The binder covers a patch of the XisI protein where loops meet the edge of a sheet and neighbouring helices. Aromatic and other hydrophobic side chains lie across this surface, interspersed with serines, arginines and acidic groups.

Target sequence: MEKVKKYQKIILQVLEEYASIKSPFMPEVENLIIADTKNHHYQLVRMGWYKDRHVHYTVFHFDILDNKVWIQENRTDVKIDEELIEAGIAAKDICSGMEHPAMRRLVEGARA

Starting binder, an 82-residue minibinder: MKVDLRFEGGIITFVVRVFDENGREVAYADARIPTSLSEEEIEAIVTAVFNKTVDAMTNEDLDQFAYAYTKIIAHVRRKKRQ

All structures and binding outcomes described here are computed predictions, and none is measured in an assay.

At the start, the binder's first helix rests against target Pro24, Phe25 and Tyr50, while its second helix supplies most of the remaining interface. Each design makes one replacement in the parent, the best binder up to that point.

## Design 1: Ala66→Gln

Introducing Ala66→Gln leaves predicted affinity about unchanged. The second-helix alanine only grazes the target, whereas glutamine hydrogen-bonds to target Ser23 and lies against Met26 and Arg46. Binder Tyr69 meanwhile loses contact with target Lys22 and Ser23, which may offset the gain in this parent. The replacement is not kept.

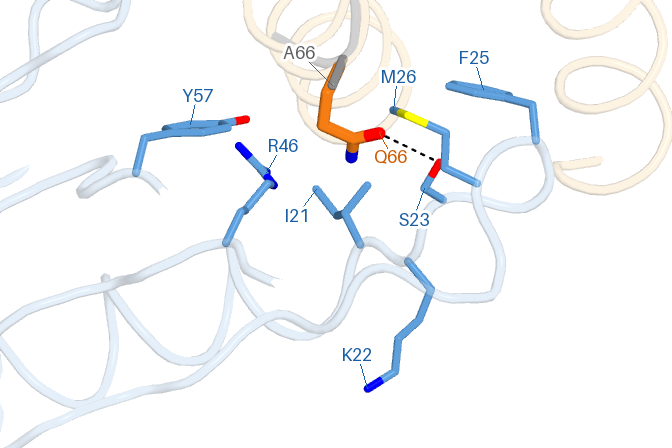
Ala66→Gln near target Ser23, Met26 and Arg46, with the old side chain gray, the new one orange and target residues blue. Each close-up shows one of several predicted models, with close polar atoms joined by dashes; the text counts only contacts that most of the models share.

## Design 2: Arg77→Val

Checked in silico, Arg77→Val looks like a step down. The second-helix arginine hydrogen-bonds to target Ser20, which a valine side chain cannot do. That loss is a plausible cause, but the variant has no reliably modelled arrangement to confirm it. Arg77 stays.

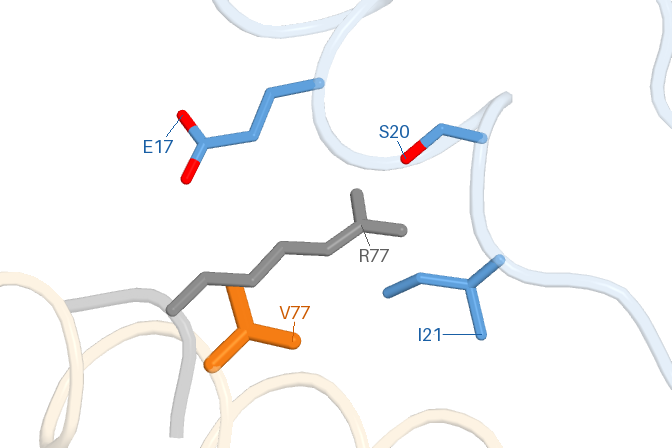
Arg77→Val beside target Glu17, Ser20 and Ile21.

## Design 3: Glu43→Leu

On this prediction, Glu43→Leu would weaken binding. The first-helix glutamate rests against target Pro24. The leucine variant cannot be placed on the target with confidence, so its contacts offer no explanation, and the parent stands.

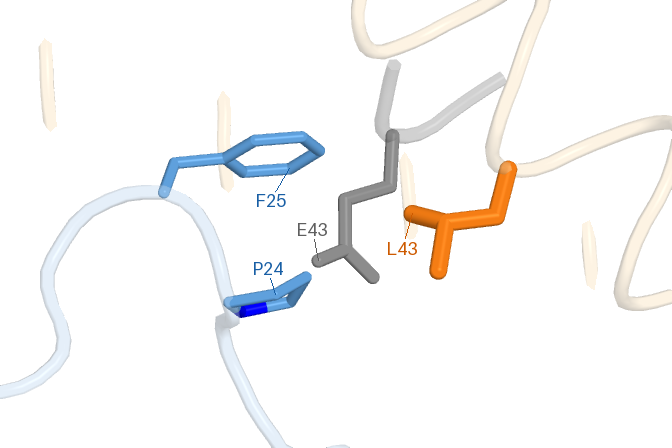
Glu43→Leu beside target Pro24 and Phe25.

## Design 4: Asp63→Met

The Asp63→Met variant is predicted to bind more strongly than the parent. This second-helix position keeps its contact with target Tyr57 but gives up a salt bridge to target Arg75, which pairs with binder Glu60 instead. Binder Phe50 also reaches target Met26, and binder Asn59 bonds to the backbone of target His54. Methionine's flexible, nonpolar chain probably suits the tyrosine ring better than a carboxylate does. Met63 is carried forward.

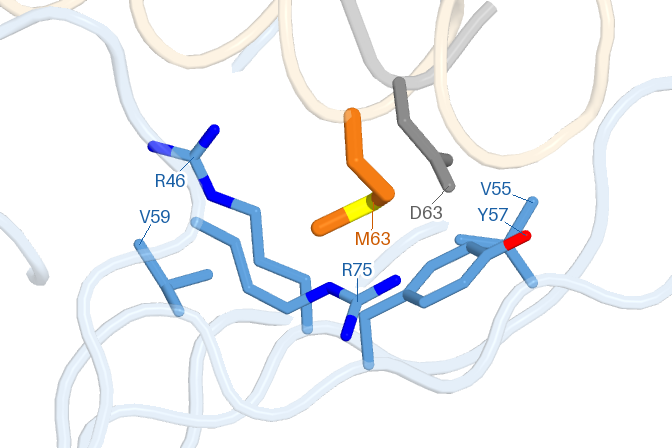
Asp63→Met among target Arg46, Tyr57 and Arg75.

## Design 5: Phe50→Val

Computed affinity after Phe50→Val stands below that of the parent. From the first helix, phenylalanine spans target Phe25, Met26 and Tyr50, while valine reaches only Phe25. The smaller side chain apparently leaves this hydrophobic patch poorly covered, and the salt bridge from binder Glu60 to target Arg75 also disappears. Phe50 stays.

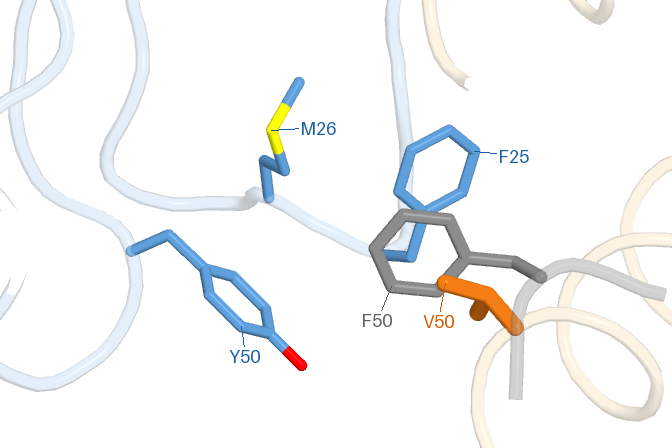
Phe50→Val facing target Phe25, Met26 and Tyr50.

## Design 6: Ala66→Gln alongside Met63

With Ala66→Gln, the binder is now expected to bind far more readily. Where alanine makes only glancing contact, glutamine hydrogen-bonds to target Ser23 and Tyr57 and nestles against Met26 and Tyr57. Binder Tyr67 gains a hydrogen bond to target Arg75, although binder Asn59 and Glu60 lose polar contacts.

Only Met63 distinguishes this variant from design 1, so the benefit depends on that neighbour, one helical turn away. It may help the amide bridge Ser23 and Tyr57. Gln66 is carried forward.

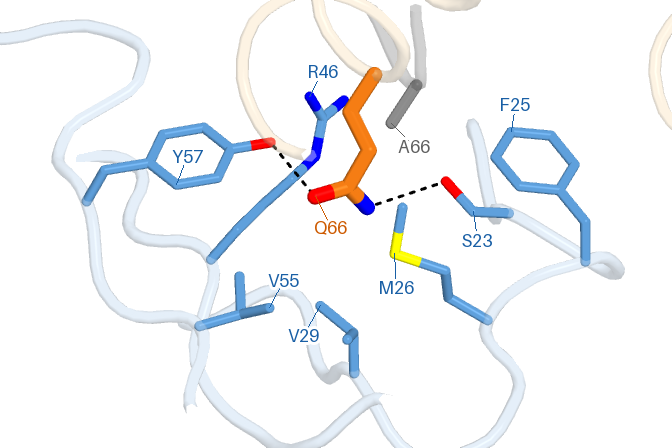
Ala66→Gln among target Ser23, Met26, Arg46 and Tyr57.

## Design 7: Tyr67→Asn

Introducing Tyr67→Asn into the second helix increases predicted affinity. Tyrosine lies against target Tyr57 and Arg75 and hydrogen-bonds to the latter. Asparagine instead bonds to target Arg46 and the backbone of Arg75, while touching Arg75 and Thr76. A compact amide seems to match these polar groups well enough to outweigh the lost aromatic contact. Asn67 joins the parent.

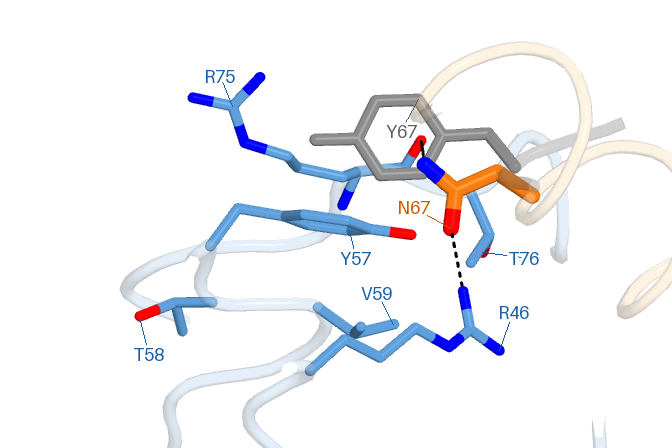
Tyr67→Asn near target Arg46, Tyr57, Arg75 and Thr76.

## Design 8: Met57→Leu

In silico, Met57→Leu looks like an even exchange. This loop residue bonds to target Arg53 through its own backbone, and leucine does the same, which probably explains the tolerance. Binder Val46 and Thr47 lose contact with target Phe25 at no evident cost. The parent keeps Met57.

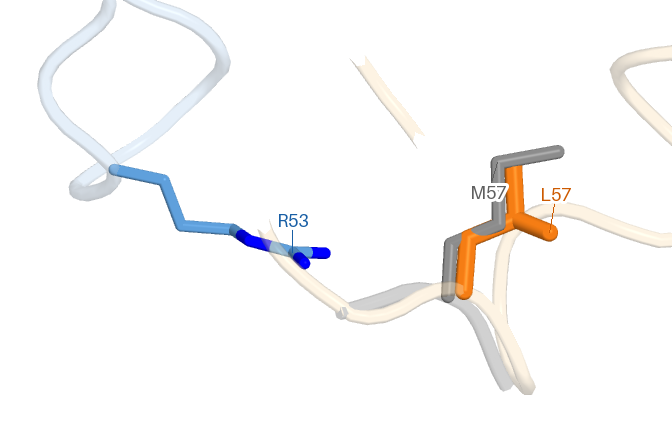
Met57→Leu beside target Arg53.

## Design 9: Asn59→Tyr

As modelled, Asn59→Tyr would make binding much weaker. Asparagine, at the start of the second helix, hydrogen-bonds to target Arg53; tyrosine leans on target Val55 instead. The backbone bond from binder Thr58 to Arg53 also goes, and binder Phe50 and Leu62 part from target Met26. The bulky ring seems to unsettle the surrounding interface, and Asn59 stays.

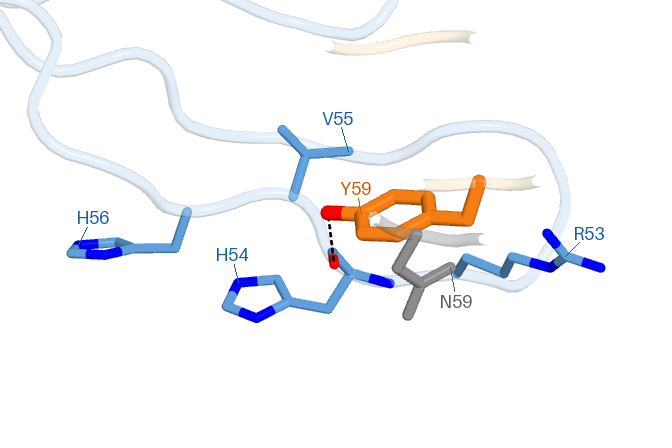
Asn59→Tyr near target Arg53, His54 and Val55.

## Design 10: Asn59→Asp

The Asn59→Asp variant is computed to bind about as strongly as the parent. A salt bridge to target Arg53 takes the place of the hydrogen bond. Together with design 9, this suggests that a small polar partner for Arg53 matters more than its charge. The parent is retained.

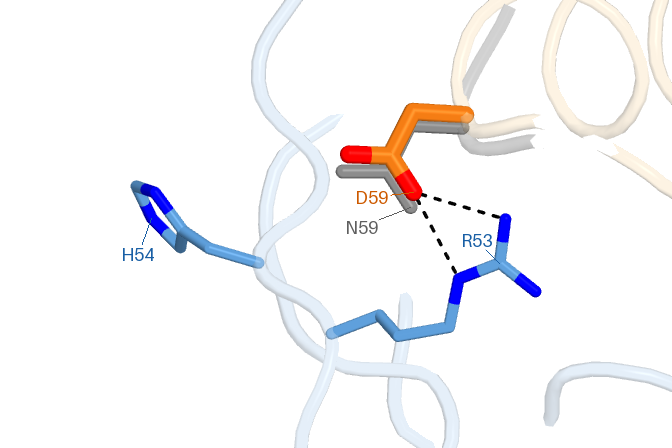
Asn59→Asp beside target Arg53 and His54.

## Design 11: Gln66→Trp

Predicted affinity after Gln66→Trp falls far below that of the parent. Tryptophan touches target Lys22, Ser23, Met26, Val29 and Arg46, but lacks glutamine's hydrogen bonds to Ser23 and Tyr57. The binder's first helix also loses contacts with target Phe25 and Met26, perhaps because the large ring crowds the site. Broader contact appears to be no substitute for the polar bridge, and Gln66 stays.

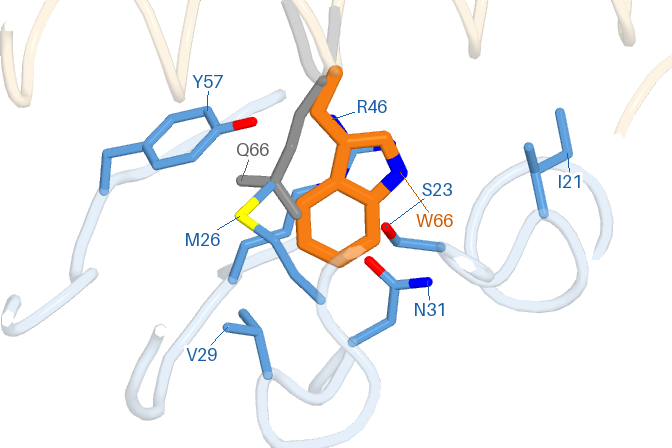
Gln66→Trp among target Ser23, Met26, Val29, Arg46 and Tyr57.

## Design 12: Lys71→Gln

Carrying Lys71→Gln, the binder is expected to bind much as before. Both side chains reach from the second helix to lie along target Asp77 and Val78, so the positive charge seems dispensable in this parent. Lys71 remains.

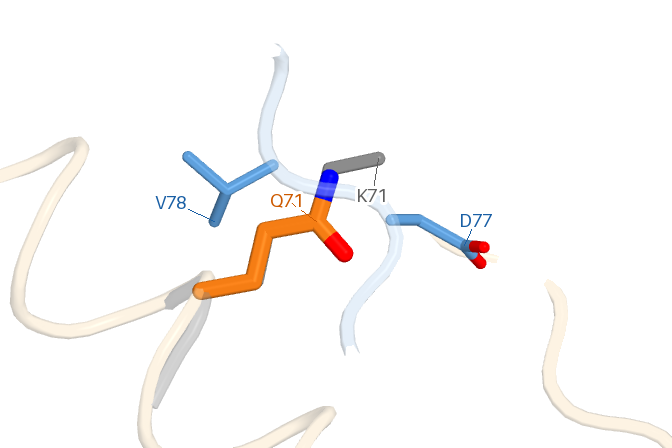
Lys71→Gln against target Asp77 and Val78.

## Design 13: Met57→Trp

Introducing Met57→Trp decreases predicted affinity. The loop's backbone bond to target Arg53 survives, but binder Asn59 now touches that arginine without hydrogen-bonding to it, and binder Tyr69 leaves target Ser23. Since leucine is tolerated here, the cost may be an indirect effect of tryptophan's bulk. Met57 stays.

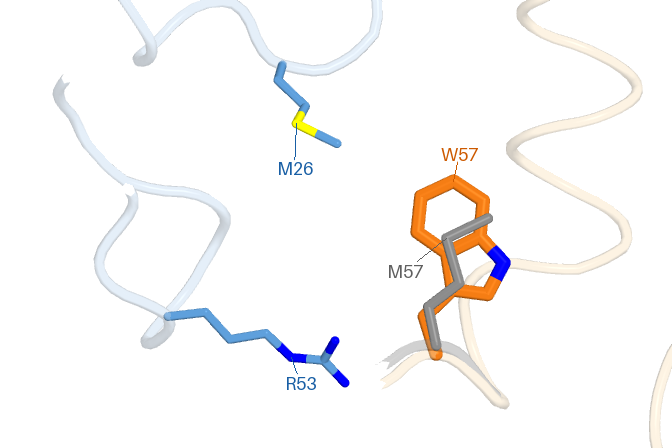
Met57→Trp near target Met26 and Arg53.

## Design 14: Thr47→Ser

Checked computationally, Thr47→Ser looks neutral. The first-helix threonine rests on target Phe25, whereas serine, lacking the methyl group, only brushes Pro24 and Phe25. That contact appears to contribute little, and the parent is unchanged.

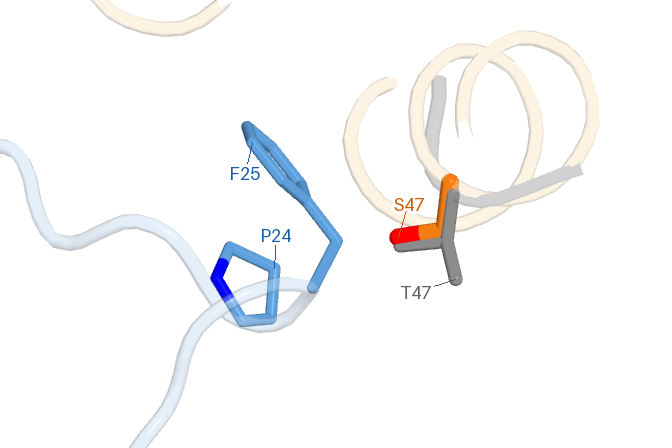
Thr47→Ser beside target Pro24 and Phe25.

## Design 15: Glu43→Gly

By this prediction, Glu43→Gly would strengthen binding. Removing the side chain nearly abolishes contact with target Pro24, while binder Arg77, on the other helix, gains a hydrogen bond to the backbone of target Glu17. The local contacts do not explain the improvement, although a preference for little bulk beside Pro24 would also fit the leucine result. Gly43 is carried forward.

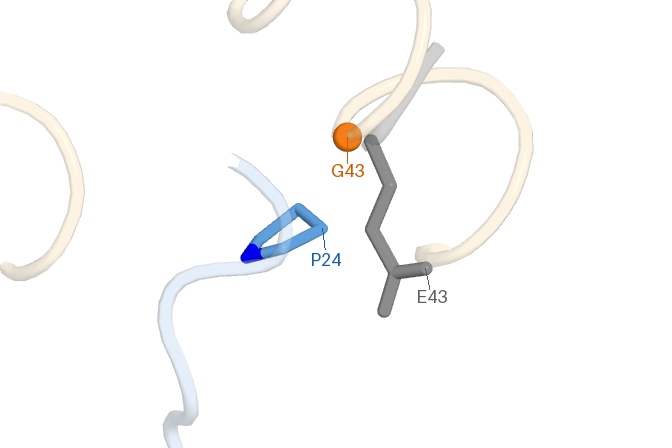
Glu43→Gly beside target Pro24.

## Design 16: Arg78→His

The Arg78→His variant is modelled as binding about as well as the parent. Late in the second helix, arginine's salt bridge to target Glu86 becomes a hydrogen bond from histidine, and binder Lys71 loses its salt bridge to target Asp77. These charge pairs seem to add little. Arg78 is retained.

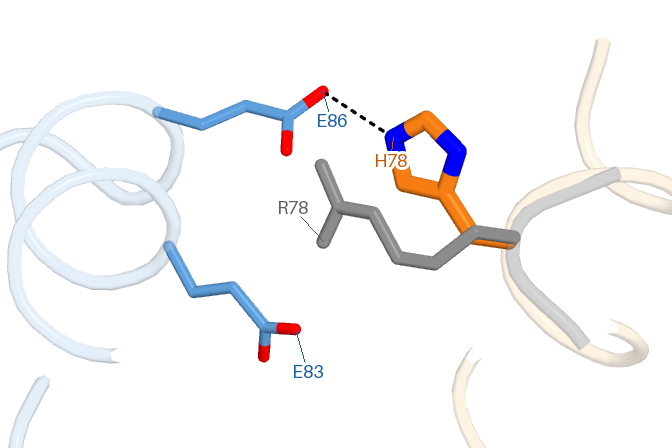
Arg78→His near target Glu83 and Glu86.

## The final binder and the target's preferences

Design 15 is the best of the series. It combines Glu43→Gly, Asp63→Met, Ala66→Gln and Tyr67→Asn, has a confidently modelled interface, and is predicted to bind far more strongly than the starting binder.

Final sequence: MKVDLRFEGGIITFVVRVFDENGREVAYADARIPTSLSEEEIGAIVTAVFNKTVDAMTNEDLMQFQNAYTKIIAHVRRKKRQ

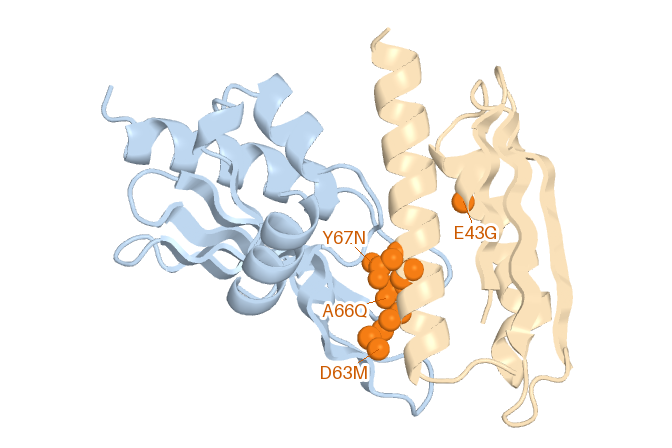
The whole final complex, with the target pale blue, the binder pale orange and the side chains that differ from the start as orange spheres.

The predictions favour a binder whose second helix presents well-placed amides beside hydrophobic support. Gln66 bridges target Ser23 and Tyr57, and helps when position 63 holds methionine rather than aspartate. Asn67 engages target Arg46 and the Arg75 backbone. On the first helix, the large aromatic Phe50 covers target Phe25, Met26 and Tyr50.

Around this centre, the models prefer a small polar residue at binder position 59 to meet target Arg53, arginine over valine at 77 near target Ser20, and glycine over glutamate or leucine at 43. Binder positions 47, 71 and 78 accept the polar alternatives tried, and 57 accepts leucine. The predictions argue against shrinking Phe50 to valine, against tryptophan at 57, and most strongly against bulky aromatic rings at 59 and 66, where they displace hydrogen bonds and appear to disturb neighbouring contacts.